Refining a nanobody against a bacterial GCN5-related N-acetyltransferase

A surface that mixes greasy side chains with polar groups poses two chemical problems at once. A binder must fit closely over the nonpolar parts, and it must replace the hydrogen bonds to water that any covered polar group loses. This site on a bacterial GCN5-related N-acetyltransferase is such a surface, made of helices, loops and an N-terminal strand.

Target sequence: MLPTIRKATTGDISQIVDFQMNMALETERLELNRDILTAGVTNVLTGDRGASYYMAEIEGTLAGMLMITLEWSDWRNGWVWWIQSVYTRPEFRGKGLYKMLYSHIVNLAEKSEEVSGIRLYVDKTNTSAQKVYKTLGMNGDHYLVYEWMKG

Starting nanobody: QVQLVESGGGLVQAGGSLRLSCAASGRISFVLVMGWFRQAPGKEREIVGAIFSFVDATYYADSVRGRVTISRDYAQNTVYLQMNSLKPEDTAVYYCAALLILEGRVIPDPSDYDYWGQGTQVTVSS

Predicted starting complex, target first:
Amino acid sequence: MLPTIRKATTGDISQIVDFQMNMALETERLELNRDILTAGVTNVLTGDRGASYYMAEIEGTLAGMLMITLEWSDWRNGWVWWIQSVYTRPEFRGKGLYKMLYSHIVNLAEKSEEVSGIRLYVDKTNTSAQKVYKTLGMNGDHYLVYEWMKG
Amino acid sequence: QVQLVESGGGLVQAGGSLRLSCAASGRISFVLVMGWFRQAPGKEREIVGAIFSFVDATYYADSVRGRVTISRDYAQNTVYLQMNSLKPEDTAVYYCAALLILEGRVIPDPSDYDYWGQGTQVTVSS
């Protein structure tokens, strides 16, 4: 069966929440608050939060996702797309799904006159992901990311 | 930009075999799907089959299923269409095409493909 890619709709809320819960547990050993997360995902899908989810399906089964968030660049008079919340279900890993999703997003950005580029974070210890992105032509050498979180 | 150049067409007798090649160059790293299409005189362009770049998936039109195979040589950036048991109704100009954006696209629909080769003629005599 053929793989497909689509933008998420409100019918995807519970699946997206599950993916985010699983991702946070696997990568951060963190159990997210499901109620807070569900409200956040709902706000992305029903409100103007400058974000979208893209869903990948294999044989009619939701296999993975990524999230796009927007940054306005006044220097470029254009949008920079941030790739966030990347998740692939374990049974679909190692089959090229993320490269397909990533390539799809790059092609959308290239076609869009108001999009100037793509950025993402990579965990400093995830050297295999860093190598993949470098091979795909991304530059990780310019900046460090510093955070101050209200809390 | 993606450039596609087909080759390997020609005259072949019914029941014979032929292998077409599609050499790809340019910005090919992000091509999601490579498709083979054909167009007989007076007919619309129709899909023969397609191969995905990153996932192990292929598509074949019912009219050619079991008689064609699409394969890829990553080192040469070339996609092949092996056609066997050829029939006179397979006579057509065969085109290679590249698809870059999958969302909302229908693999058999030629209007969803972004780049096209010039085509190569296949003629199957009876």

All structures here, and whether each mutation helps or harms binding, are computed predictions that no experiment has checked. Residues are numbered sequentially along each chain, without an antibody numbering scheme. Each mutant is built from and compared with the current lead, initially the starting nanobody.

The mutant Ser29→Arg/Asp109→Pro is superior by the score and becomes the current lead. In the binder's first binding loop, CDR1, Ser29 only grazes target Ser103, whereas the longer arginine hydrogen-bonds to the backbone of target Leu136. Binder position 109, in CDR3, makes no lasting contact as either residue. Elsewhere, binder Ala57 and Val106 gain packing against target Leu2. The new hydrogen bond plausibly helps, but proline may also stiffen its loop, and the two effects cannot be separated.

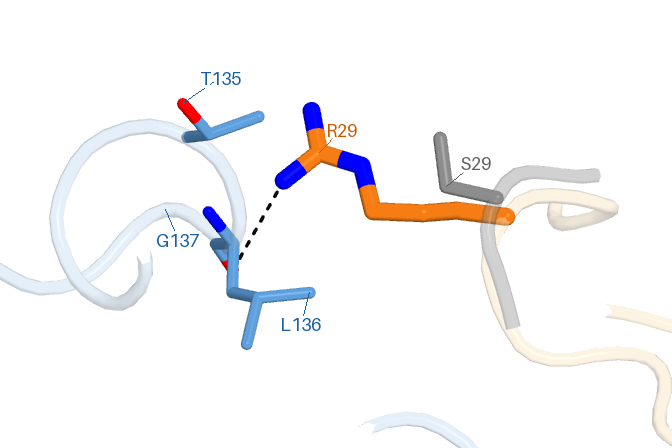
Ser29→Arg, with the old side chain in gray, the new one in orange, and target Thr135, Leu136 and Gly137 in blue. Only one of the repeated predictions is pictured each time, with dashes for its possible hydrogen bonds; the text follows the consensus of the predictions, so the two can differ.

Arg29→Met/Leu32→Val, both in CDR1, is inferior by the score and is set aside. Methionine rests against target Leu136, but its side chain cannot donate arginine's hydrogen bond. Binder Leu32 packs against target Met100, Ser103 and His104, while the shorter valine only skims Met100, Ser103 and Asn107 on that helix. CDR3 also loses packing on target Ile5, His104 and Lys111, though it gains Pro3. Either mutation could be responsible.

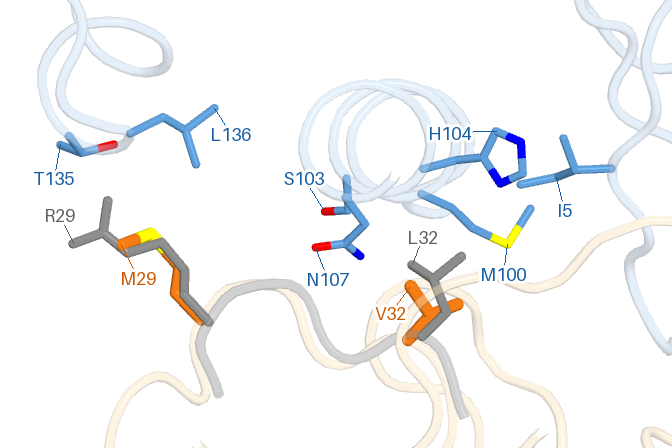
Arg29→Met/Leu32→Val, shown with target residues including Met100, Ser103, His104 and Leu136.

By the score, Gly104→Glu in CDR3 is inferior to the current lead. The glycine backbone hydrogen-bonds to target Thr4 and to the backbone of target Ile5. Glutamate trades these bonds for packing against target Arg6, and binder Ile101 loses contact with target His104 and Lys111. Having no side chain probably lets glycine bring the loop close to the target strand, and it is retained.

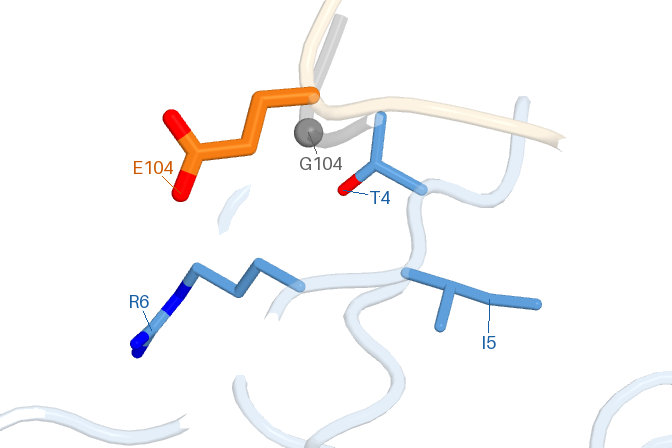
Gly104→Glu beside target Thr4, Ile5 and Arg6.

Leu102→Gly gives a far inferior mutant. This CDR3 leucine lies against target Ile5, and without it the nanobody cannot be placed reliably on the target. Glycine removes a nonpolar side chain and loosens the backbone, either of which might unsettle the loop.

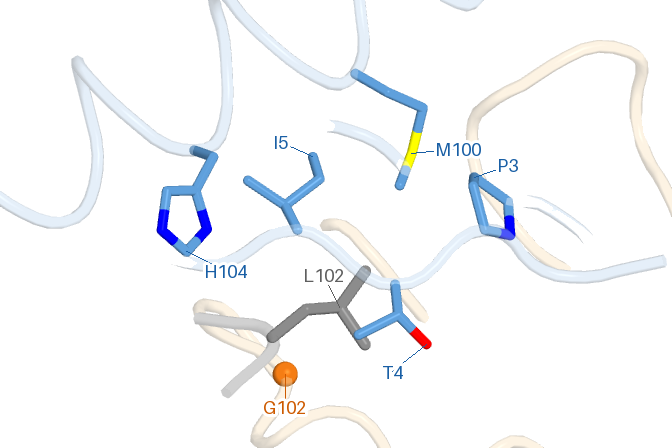
Leu102→Gly with target Pro3, Thr4, Ile5, Met100 and His104.

The pair Leu32→Phe/Ile101→Ser is far inferior by the score. In the current lead, binder Leu32 covers target Met100, Ser103 and His104, and Ile101 of CDR3 continues along the helix over target His104, Asn107, Leu108 and Lys111. The mutant yields no trustworthy model of the complex. The aromatic ring may crowd one position, or the small polar serine may leave the other underfilled.

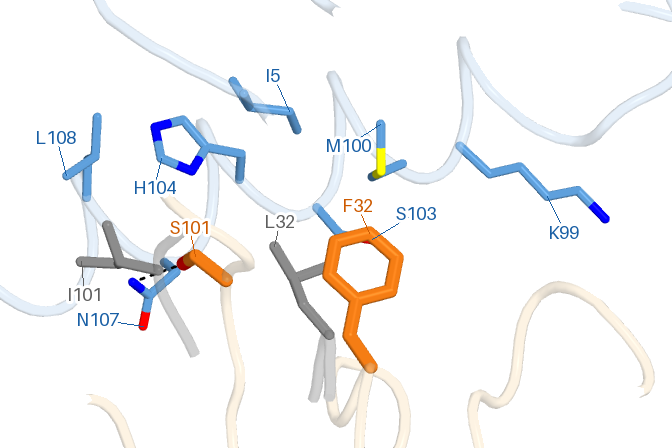
Leu32→Phe/Ile101→Ser near target residues including Met100, Ser103, His104, Asn107 and Leu108.

With Leu32→Val/Leu100→Ala, the design is far inferior, so the current lead stands. Binder Leu100, in CDR3, packs against target Asn107 and hydrogen-bonds to it through its own backbone. Shortening it together with binder Leu32 leaves the binding geometry uncertain. Lost packing along the target helix is a reasonable guess, although this mutant cannot apportion the blame.

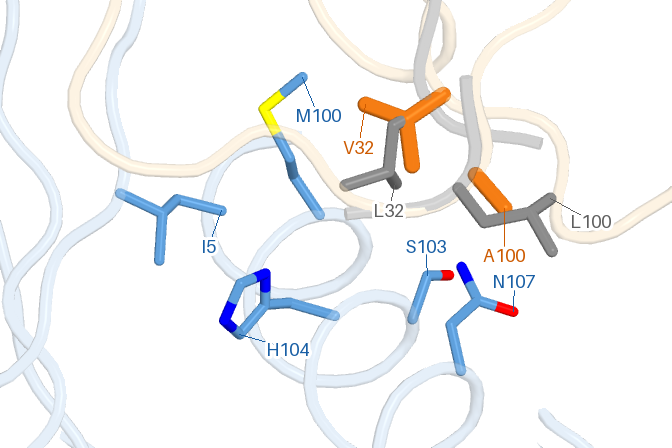
Leu32→Val/Leu100→Ala with target Ile5, Met100, Ser103, His104 and Asn107.

Leu32→Ile proves superior by the score and is carried forward. Isoleucine touches the same target residues as leucine: Met100, Ser103 and His104. The contacts therefore do not explain the gain. The two side chains are equal in size, but isoleucine branches nearer the backbone, which may improve the fit while keeping reach that valine lacks.

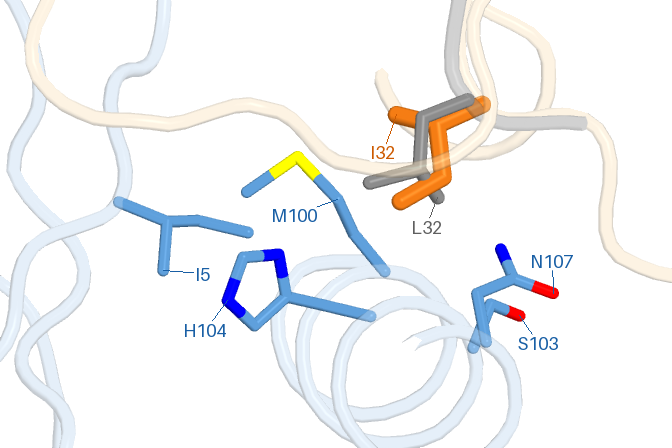
Leu32→Ile among target Ile5, Met100, Ser103, His104 and Asn107.

On its own, Leu100→Ala is far inferior to the current lead. Alanine keeps both the backbone hydrogen bond and the packing with target Asn107, so no lost partner accounts for the drop. Leucine's larger nonpolar body may bury more surface or support the shape of CDR3. Keeping a contact does not guarantee keeping its value.

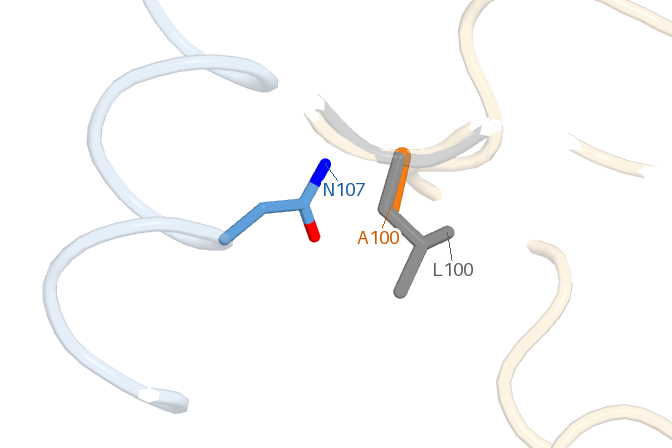
Leu100→Ala next to target Asn107.

Ala57→Ile/Glu103→Asn comes out inferior by the score, and neither mutation is kept. In CDR2, Ala57 packs against target Leu2, whereas isoleucine meets target Pro3. In CDR3, Glu103 brushes target Ile5 and His104, and asparagine retains only the first of these. Binder Val55 shifts from target Pro3 and Leu97 to Gly96, while binder Val106 loses target Thr4. Added bulk may displace CDR2, but the loss of a negative charge in CDR3 could matter too.

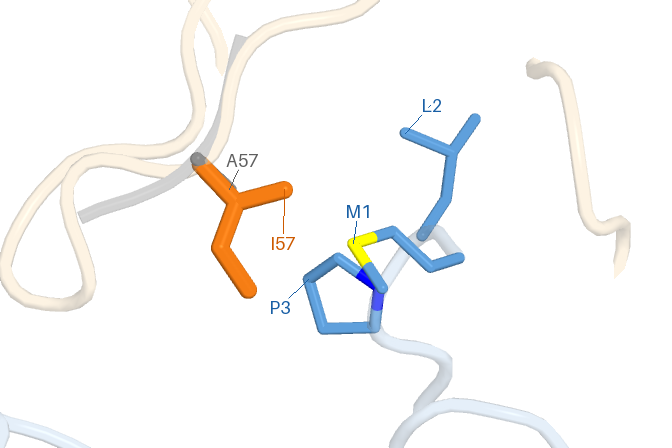
Ala57→Ile beside target Met1, Leu2 and Pro3.

Arg29→Lys is about level with the current lead, which keeps its arginine. Where arginine hydrogen-bonds to the backbone of target Leu136, lysine bonds to the backbone of target Thr135 and packs against Leu136. Both are long, positively charged donors, suited to the free carbonyl groups typical of a helix end, which may be why they serve equally well.

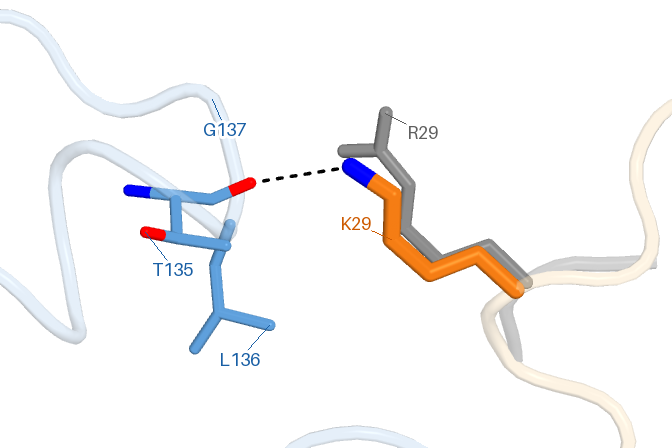
Arg29→Lys with target Thr135, Leu136 and Gly137.

The CDR3 mutant Ile101→Val/Glu103→Asp is superior by the score and takes over as the current lead. Ile101 at this stage packs against target Asn107, Leu108 and Lys111; valine keeps these and adds His104. Aspartate lightly touches target Thr4 and Ile5, where glutamate touched Ile5 and His104. Nearby, binder Leu100 gains packing on target Lys111, binder Leu102 reaches target Met100, and the backbone of binder Gly104 again bonds to target Thr4. Each mutation removes one carbon while preserving chemical character, which may let the loop settle more snugly. The credit belongs to the pair.

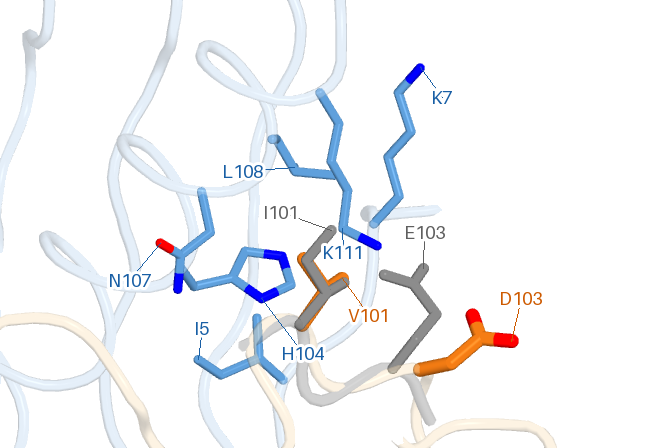
Ile101→Val/Glu103→Asp with target residues including Ile5, His104, Asn107, Leu108 and Lys111.

Judged by the score, Leu100→Arg is inferior. Arginine preserves the backbone hydrogen bond and packing with target Asn107 and adds a salt bridge to target Glu110. However, leucine's packing against target Lys111 disappears, and binder Leu102 loses target Met100. Charged groups pay a price for shedding water, so the salt bridge may not repay the lost packing. Together with the alanine result, this suggests that the position needs nonpolar bulk.

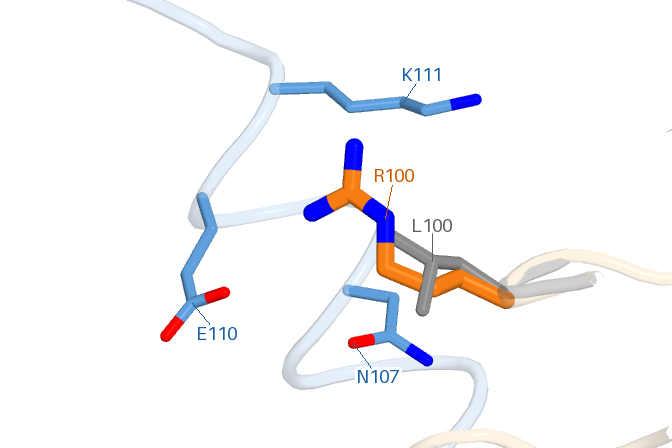
Leu100→Arg near target Asn107, Glu110 and Lys111.

Phe54→Arg, in CDR2, makes the design far inferior. The phenylalanine ring lies across target Lys99, Met100 and Ser103, and with arginine no dependable placement emerges. A flexible cation is probably a poor substitute for a flat nonpolar face against methionine, and it may also be repelled by the target lysine.

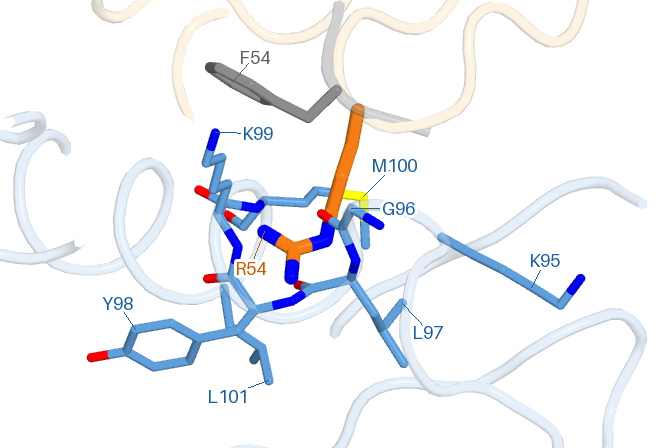
Phe54→Arg laid onto the earlier design's pose, with target Lys95 through Leu101.

The binder mutation Val106→Thr leaves the score essentially unchanged and is not adopted. This CDR3 valine packs against target Leu2; threonine does the same and also contacts target Thr4. The two side chains have nearly the same shape, so a hydroxyl group appears tolerable here without bringing a clear benefit.

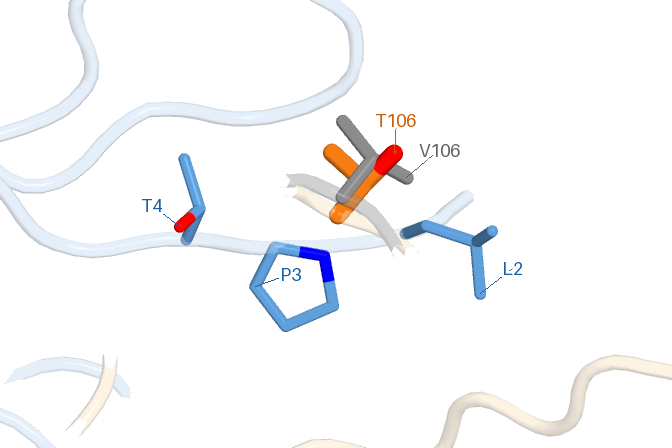
Binder Val106→Thr beside target Leu2, Pro3 and Thr4.

Asp103→Ser is far inferior by the score, and the aspartate stays. Locally little changes: aspartate grazes target Thr4 and Ile5, and serine only Ile5. Farther away, binder Phe54 leaves target Lys99, Met100 and Ser103 for Met1 and Pro3, while binder Phe52 picks up target Leu2. The direct contacts do not explain this rearrangement. An acidic residue may help hold the loop or orient the nanobody, an idea that also fits the asparagine-containing mutant.

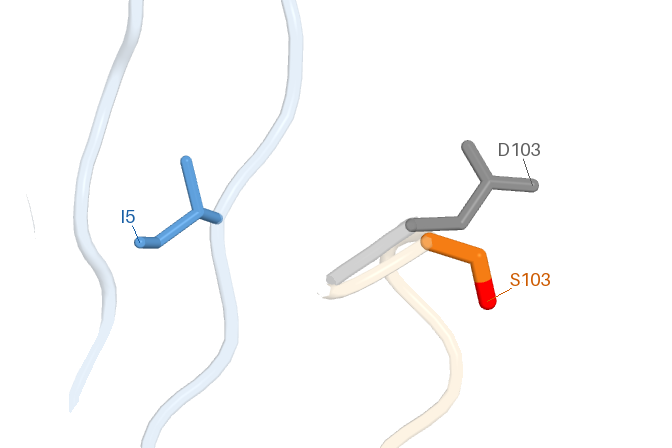
Asp103→Ser next to target Ile5.

Binder Val106→Trp is far inferior to the current lead. Valine sits against target Leu2, but the tryptophan mutant has no reliably modelled position on the target. Since threonine is tolerated, size is the likely difficulty, with too little room for an indole ring beside the target's N-terminus.

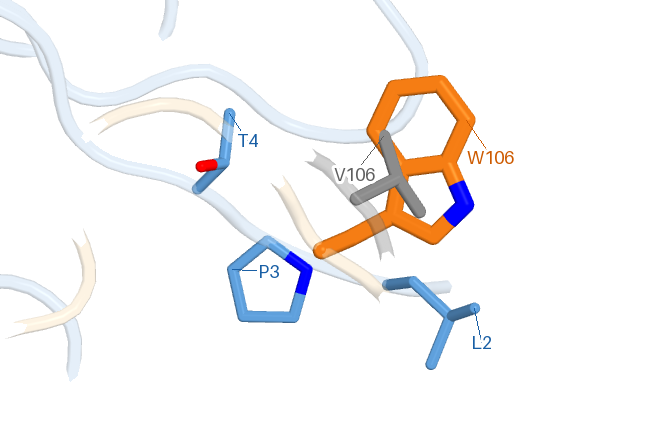
Binder Val106→Trp laid onto the earlier design's pose, with target Leu2, Pro3 and Thr4.

The best design overall carries Ser29→Arg/Leu32→Ile/Ile101→Val/Glu103→Asp/Asp109→Pro. It is far superior to the starting nanobody by the score, and its interface is predicted with confidence.

Final sequence: QVQLVESGGGLVQAGGSLRLSCAASGRIRFVIVMGWFRQAPGKEREIVGAIFSFVDATYYADSVRGRVTISRDYAQNTVYLQMNSLKPEDTAVYYCAALLVLDGRVIPPPSDYDYWGQGTQVTVSS

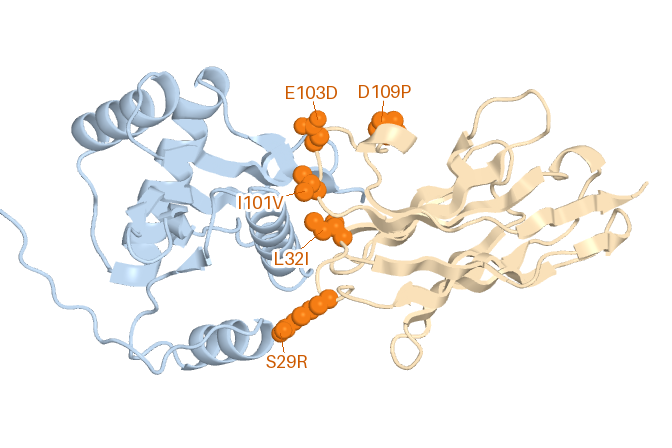
The whole final complex, with the target in pale blue, the binder in pale orange, and side chains that differ from the start as orange spheres.

The predictions favor a binder that covers the target helix from Lys99 to Lys111 with well-sized nonpolar side chains. On the binder, these are aromatic Phe30 and Phe54 and aliphatic Ile32, Leu100, Val101 and Leu102. Along the target's N-terminal segment, they favor binder Gly104 for backbone hydrogen bonds and a compact valine or threonine at binder position 106, with Phe52, Val55, Ala57 and Tyr59 of CDR2 supplying further packing.

Around this core, the predictions favor a long, positively charged donor at binder position 29 and an acidic residue at 103. The final model also has salt bridges from binder Arg27 to target Glu110 and from binder Asp114 to target Lys111, though no mutant tests them. For predicted binding, the changes to avoid in the binder are stripping down Leu100 or Leu102, placing arginine at 54 or 100, and putting serine at 103, glutamate at 104 or a bulky ring at 106.